Scientist: The target is a DUF4142 domain-containing protein from Acetobacteroides, possibly just one domain of it: MKLPNLRSYALFLAVLLWAISASAGYSSIDRSGFYAAYTSASIDGINNFISKLENGSSSESKAFLGALLMRKSGLLNNKKEQLNLFKKGRMLLEKEIETSPNNAEFRFLRITIQEQAPKILGYNKNLEQDKKVLAKGFKDLNQETQKAILGYVQKSRLLKSTDLN

The starting design is a 90-residue minibinder: DEAKEKFREALKRSKKVLKKLIKKDKQGKISPESMEEAKEAFQELFDASIDYFANNPDADEELEEEAEDVQLEFWEFGSDNSPFFFFFSL

Modelled complex:
């Protein structure tokens, strides 16, 4: 059995390390930037982050885009545009929740929309179930997401800090 | 086919509810019960539209637009005085 020479082994390791780095960067969305846009009243800031998400193919990109579209719909003045954006955003987020029902971050996004959406839309039927999934998964979420959730807790009538332990 | 039938029934019901709502609005007689009926009709049509058109990409675009117009009438009626997606600042 031939032992690989040191030069070939080093080249193989460099390619492997490059692949690991590319994969890690590929799967990462700027959570801090997303939640800054999501919680703002700035349509320009929201549009900027929407453009970053529109070409993404990941489950996260689609779920975040869905939530951000529904958030944006609440800032518009044109009722037809509001309704159409809300419909598109709801379809995107619901599809990703259906695919990944235990994803606590997607459930948090749905809570923030359902708690605040106009009641006539009827988008308010998942709050208690989403709260349970969020509570179960909260400790496994990245720090930026946990910070956003804790910030929302201060304003929510549904979520309490005691629910997140 | 089941999704199509649910959609057609939801659209038909929503048009009836919308007519009643408009009449009550002109009379100044909008009640919580009227708004609950409107909410139920909108939800039924909204959900049925998503289910039908998501599963039938070749479905009639005029029918989808008709359903959208009904949804828009409810949306305008029910959302004029509702704040929408306000996060409280720290």

How does it sit?

Colleague: Every structure and binding effect here comes from a model, with nothing measured in an assay. On binder helix 2, F42 lies against target I120 and L121, F46 against target L83, F86, K87 and R90, and D47 forms a salt bridge with target R90. On helix 3, L72 and W75 cover target K79 and L83. In the binder's loop-like tail, F84 rests on a patch around target G74, P118 and L121, while F87 reaches target Y38, T39, T112 and Y152.

Scientist: The first trial makes Q43K, F84I and F87K. True or false: it binds less tightly than the start.

Colleague: True, as predicted. The mutations remove both those tail rings and Q43, which hydrogen-bonds from helix 2 to target K125. No reliable pose emerges, so the new contacts are unknown. The start remains the baseline.

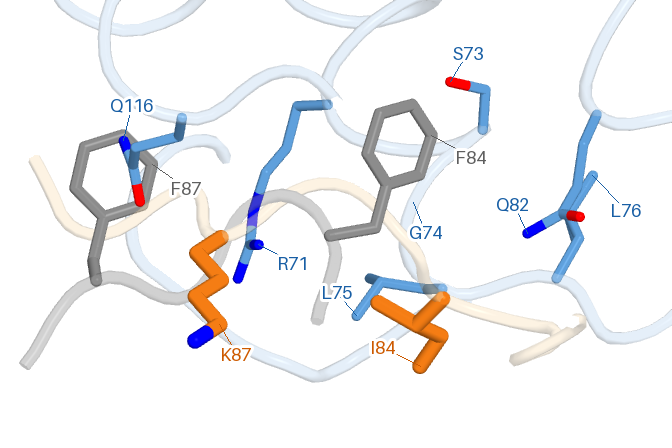
F84I and F87K laid onto the earlier pose near target S73, G74 and Q116, with old side chains gray, new ones orange and target residues blue. In every panel, a dashed line is a polar contact in that particular model; a bond that most other predictions lack is treated as absent in the text.

Scientist: Which way do Q71G, F84L and F87I shift affinity?

Colleague: Sharply downward, in the prediction. Q71 on helix 3 only grazes target L83 and K87, but glycine may loosen that helix, and aliphatic side chains may not replace the tail's flat rings. With the pose uncertain, both ideas are conjecture.

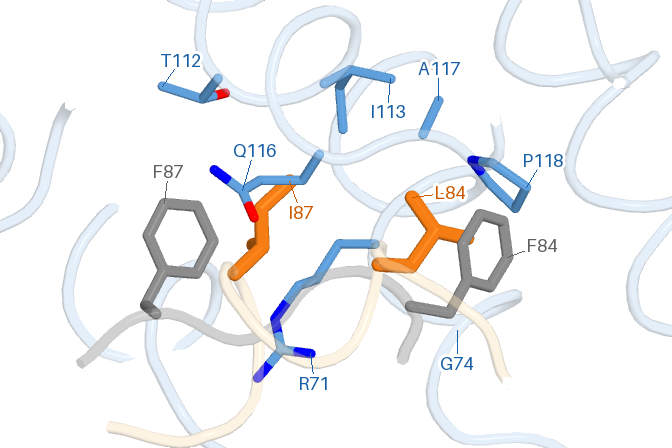
F84L and F87I near target G74, T112 and P118.

Scientist: What is the net effect of F46Y, F84I, F88I and S89E?

Colleague: A predicted loss, again without a dependable pose. F46Y adds a hydroxyl to a central packing residue, while tail residues F88 and S89 have little contact to lose. Every trial so far replaces F84, which makes it a suspect, though never in isolation.

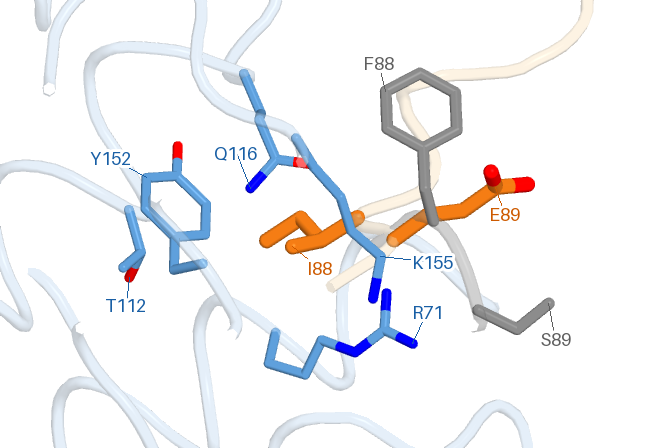
F88I and S89E laid onto the earlier pose near target R71, Q116 and K155.

Scientist: Do F53E, E76D, D80T and F87V cost us anything?

Colleague: No, predicted binding improves, and this becomes the baseline. On helix 2, F53 has no steady partner, whereas E53 forms a salt bridge with target K87 and lies against M91. Binder S49 also hydrogen-bonds to that lysine, and Q43 switches to the backbone of target K119. These gains may outweigh D76 loosening from target K79 and V87 giving up the ring's packing. T80, like D80, stays clear.

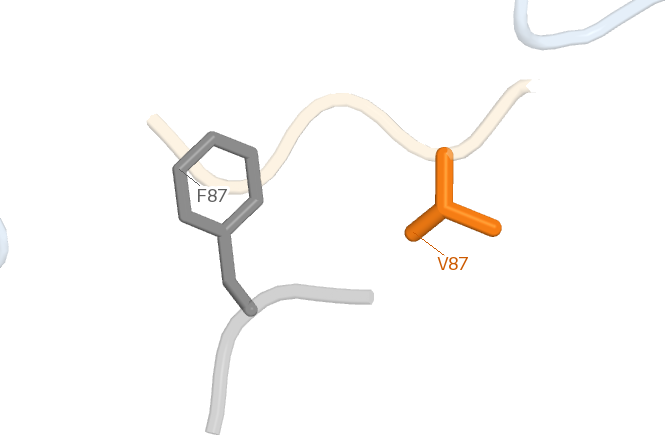
F87V, with the old binder laid onto the new pose and no target residue close enough to draw.

Scientist: True or false: E53D with L90S binds less tightly than the baseline.

Colleague: True, the model has it weaker. Aspartate keeps the charge but is a carbon shorter, and the contacts with target K87 and M91 disappear, suggesting that reach matters. At the tail's tip, S90 also loses leucine's light touch on target R71, T112 and Q116.

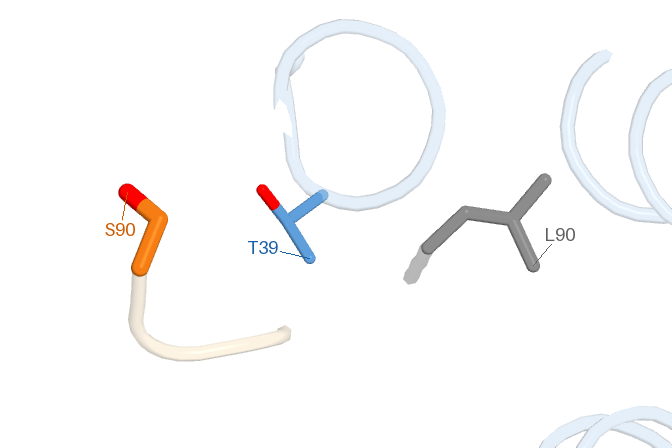
L90S near target T39, with the old binder laid onto the new pose.

Scientist: Which direction for I50N and E64F?

Colleague: Predicted affinity drops. I50 on helix 2 lies across target K87, R90 and M91, but polar asparagine keeps only K87. E64 on helix 3 has a salt bridge to that lysine, which phenylalanine cannot make. Either loss could be responsible.

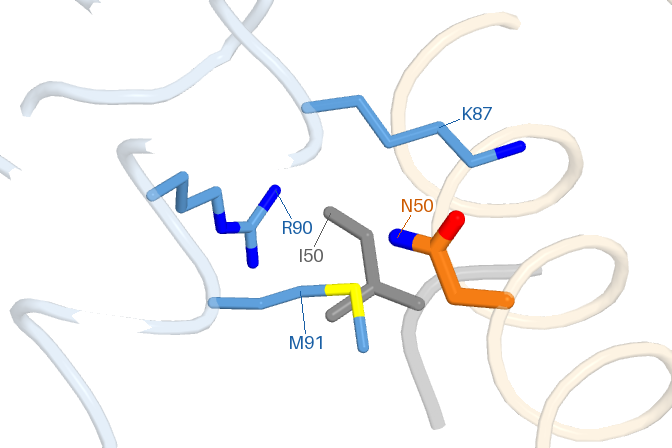
I50N beside target K87, R90 and M91.

Scientist: And the net effect of A54V, L72F, F86E and L90K?

Colleague: A computed loss, with a shifted pose. F72 keeps target K79 and K80 but misses L83, and V54 loses alanine's slight contact with target M91. The tail's new charges merely brush the target. Binder E68 also lets go of target K80 and N84, and new hydrogen bonds to target K79 apparently don't compensate.

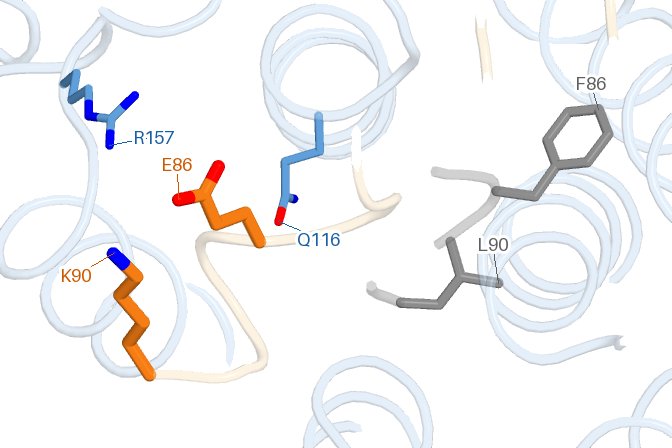
L90K and F86E near target Q116 and R157, with the old binder laid onto the new pose.

Scientist: Is there a cost to E68Q, T80K and L90I?

Colleague: No, they gain binding in the model and are carried forward. I90 settles against target R71 and Q116, which leucine only skims, so its branched shape may fit better. On helix 3, Q68 gives up the salt bridge to target K80 but keeps the packing there and the hydrogen bond to N84. Binder position 80 still has no steady contact.

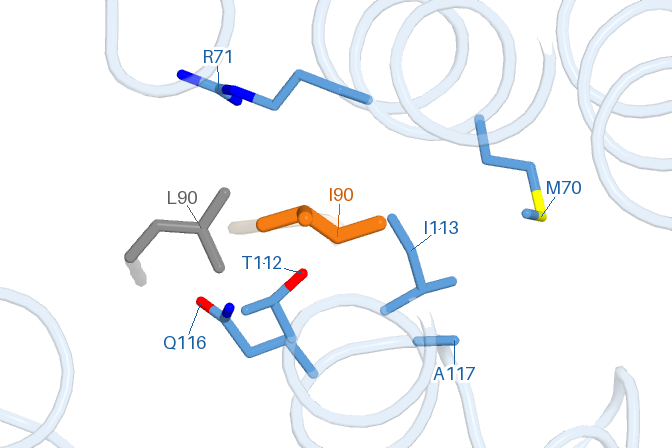
L90I near target R71, T112 and Q116, with the old binder laid onto the new pose.

Scientist: True or false: S49L, Q68E and V87K together weaken binding.

Colleague: True, and the predicted drop is large. L49 cannot make serine's hydrogen bond to target K87, E68 keeps target N84 but leaves K80, and the tail's new lysine hardly engages. The pose also moves, pulling binder F42 off target I120 and Q43 off the target K119 backbone. No single mutation can be blamed.

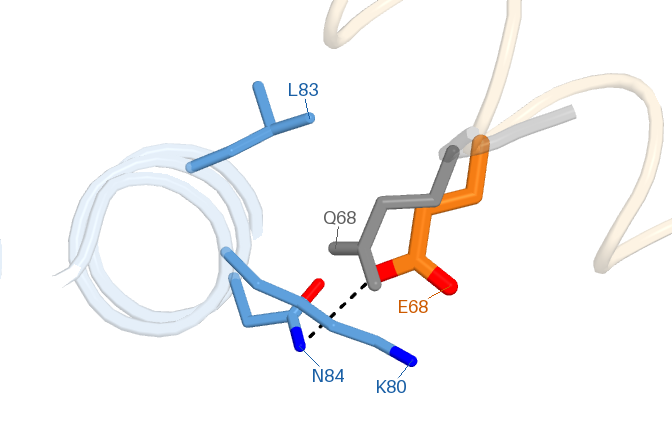
Q68E beside target K80, L83 and N84.

Scientist: Which way do F46M, L72F and F85I push affinity?

Colleague: Far downward, by prediction. Methionine keeps target K87 but loses target F86, suggesting that the ring at 46 matters. In the tail, I85 gives up packing on target K119. F72 retains leucine's partners, although binder Q68 loses target K80 and N84.

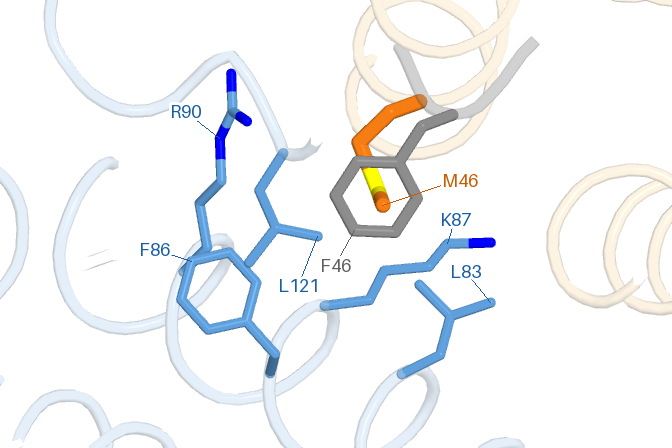
F46M among target L83, F86, K87 and R90.

Scientist: What do K39L, Q43L, A54D and E65Q do overall?

Colleague: They bring a large predicted loss. L39 and L43 find packing along target I120 to G122, but leucine cannot make Q43's hydrogen bond to the target K119 backbone. On helix 3, Q65 forfeits a salt bridge to target K80, while position 54 still just grazes target M91. The added hydrophobic contact seems a poor trade for those polar bonds.

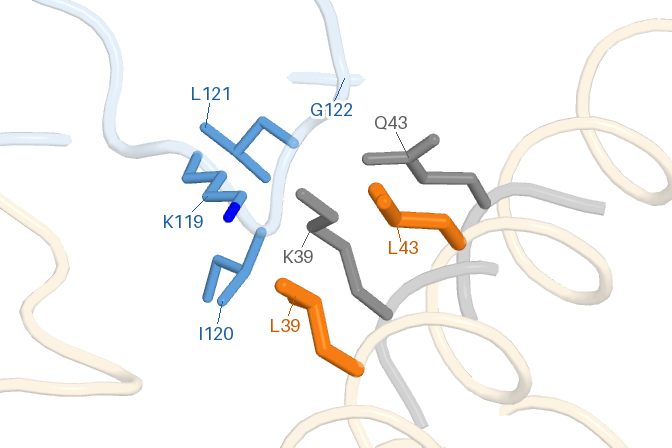
Q43L and K39L beside target K119, I120, L121 and G122.

Scientist: Do A54S and V87K cost any binding?

Colleague: No, binding is predicted to rise, giving a new baseline. The mutated residues explain little: S54 only skims target M91, and binder K87 target P118, much as before. Elsewhere, binder F46 gains target L121 and W75 gains target P118 and I120, so the benefit may be indirect. V87K fared badly with different companions, so context matters.

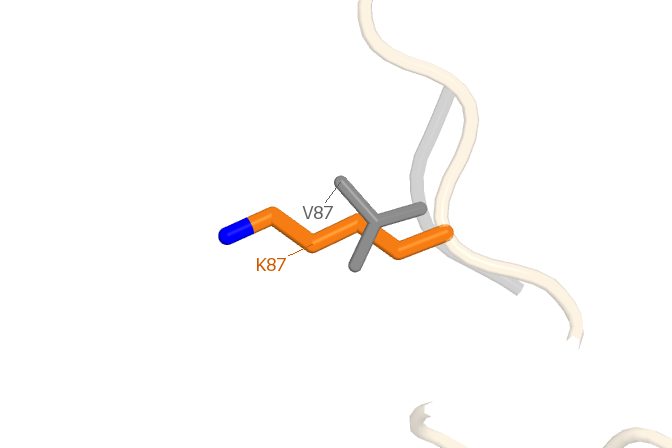
V87K, with no target residue close enough to draw.

Scientist: True or false: the variant with I50D, L72W and F86L binds less tightly.

Colleague: True, much less in the prediction. D50 gains a salt bridge to target R90 but surrenders isoleucine's packing. Bulky W72 keeps only target K80, losing K79 and L83, and the tail's L86 slackens against target I120. The pose shifts too. As with I50N, a polar residue at 50 accompanies a loss, though neither is tested alone.

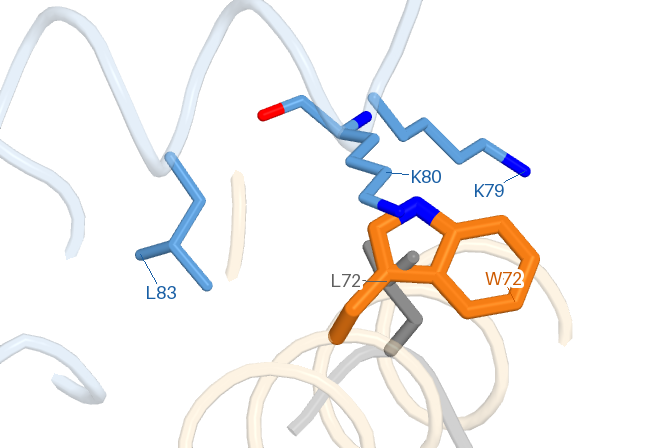
L72W beside target K79, K80 and L83.

Scientist: Where do Q43D, E53K and F88I take affinity?

Colleague: Steeply down, the model says. D43 trades hydrogen bonds to the target K119 and I120 backbone for salt bridges with R90 and K125. K53 loses the pairing with target K87, as expected of like charges. Binder F88 by now occupies the target patch of S73, G74, P118 and L121, where F84 began. Isoleucine leaves it for target Y38, T39, T112 and Y152 as the pose changes.

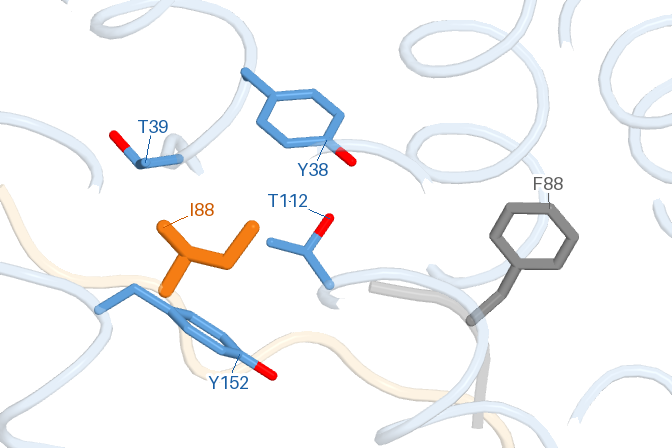
F88I with target Y38, T39, T112 and Y152, the old binder laid onto the new pose.

Scientist: What is the net result of F42L, L72P and F88M?

Colleague: A heavy predicted loss, with no trustworthy pose to inspect. Proline probably disrupts helix 3 where it meets target K79, K80 and L83, and the other mutations each remove a ring that contacts target L121.

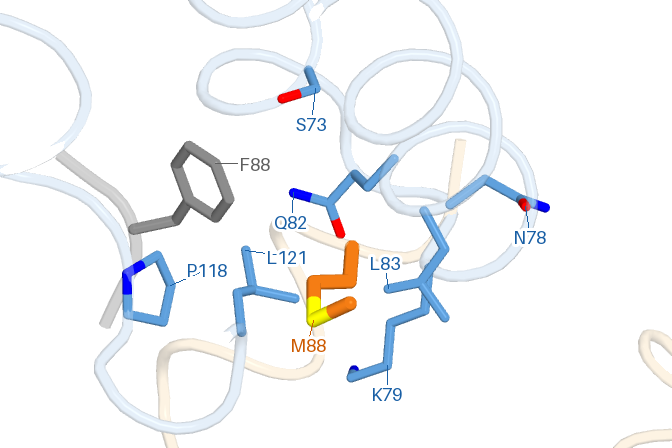
F88M laid onto the earlier pose near target S73, P118 and L121.

Scientist: Do we pay for Q43S and F88D?

Colleague: Yes, predicted binding falls. Serine seems too short to keep the hydrogen bonds to the target backbone, and charged D88 abandons the largely nonpolar patch. Binder W75 also loses target P118, I120 and L121.

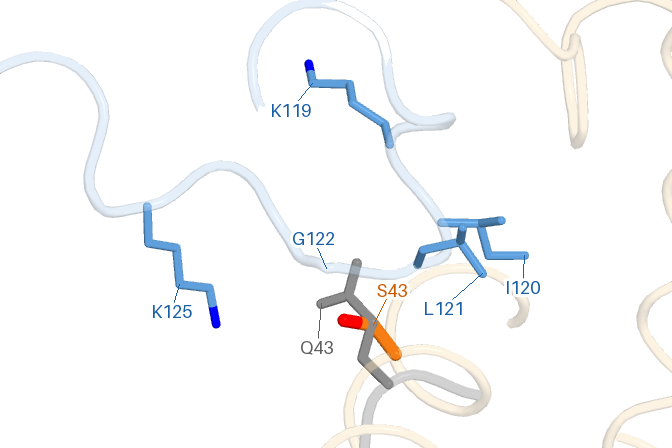
Q43S beside target K119, I120, L121 and G122.

Scientist: True or false: S49L, D69N and S89D give weaker binding than the baseline.

Colleague: False, it is predicted to be tighter, and this becomes the baseline. In the tail, S89 only brushes target Q116, whereas D89 forms a salt bridge with target R71. L49 replaces the hydrogen bond to target K87 with packing, and position 69 on helix 3 stays out of contact. The salt bridge is a plausible contributor, but it isn't isolated, and packing around target L83 rearranges too.

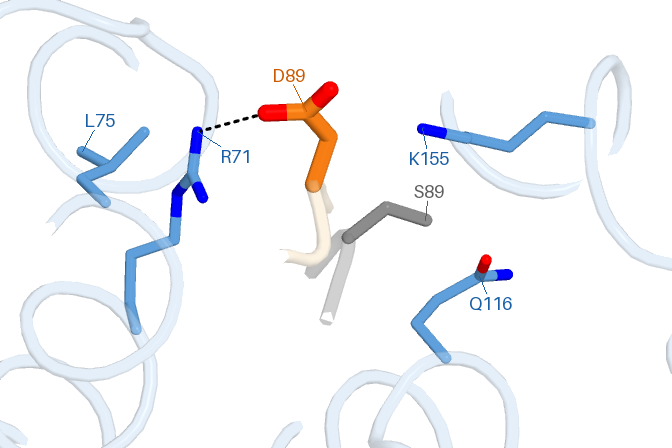
S89D near target R71, L75, Q116 and K155.

Scientist: Which direction for Q43I, D76Y and I90D?

Colleague: Strongly downward, as modelled. I43 keeps the packing but not the hydrogen bonds to the target backbone, and Y76 loses aspartate's salt bridge with target K79. I90 is by now nestled among target Y38, R71, T112, I113 and Q116, and aspartate gives up nearly all of that, probably because the site suits a nonpolar side chain.

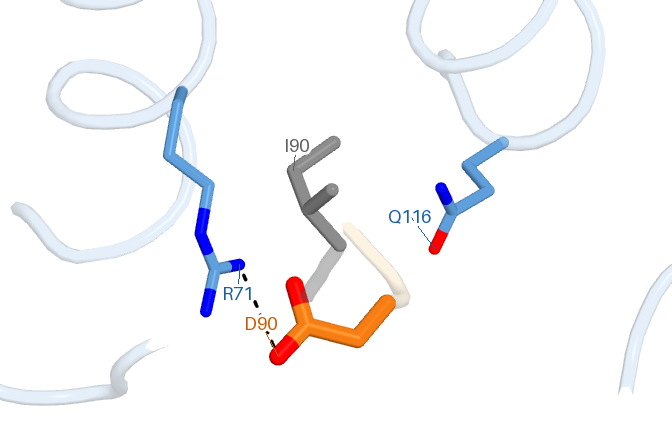
I90D near target R71 and Q116, with the old binder laid onto the new pose.

Scientist: So which design is best overall?

Colleague: The one that adds S49L, D69N and S89D to the earlier gains. It also carries F53E, A54S, E68Q, E76D, D80K, F87K and L90I. Its modelled interface is confident, and its predicted binding is far better than the start's: DEAKEKFREALKRSKKVLKKLIKKDKQGKISPESMEEAKEAFQELFDALIDYESNNPDADEELEEEAQNVQLEFWDFGSKNSPFFFKFDI

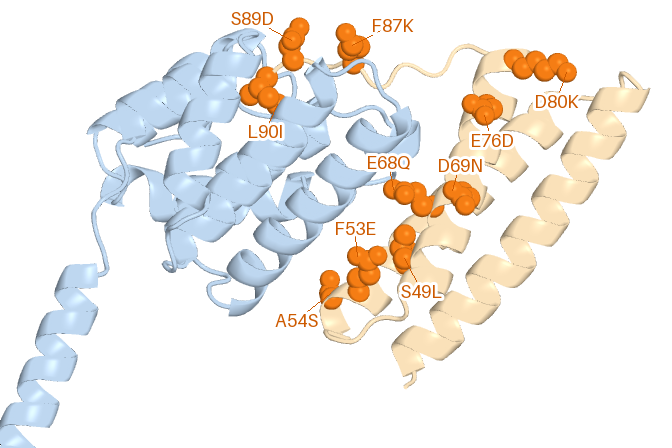
The final complex, with the target pale blue, the binder pale orange and side chains that differ from the start as orange spheres.

Scientist: What does this target want from a binder?

Colleague: The predictions favor a hydrophobic center with acids facing the target's basic residues. Helix 2 supplies F42 against target I120 and L121, F46 against target L83 and F86, and nonpolar L49 and I50 along target K87. Glutamine at 43 has the length and amide to bond with the target backbone. On helix 3, L72 and W75 cover target K79. Binder D47, E53, D76 and D89 pair with target R90, K87, K79 and R71, respectively.

In the tail, the predictions favor rings at 86 and 88 for the patch around target S73, G74 and P118, and isoleucine at 90 beside target Y38 and T112. They disfavor replacing Q43, shortening or reversing the acid at 53, polar residues at 50 or 90, aromatics or proline at 72, and stripping rings from that patch. Since the mutations always come in groups, each preference is an inference.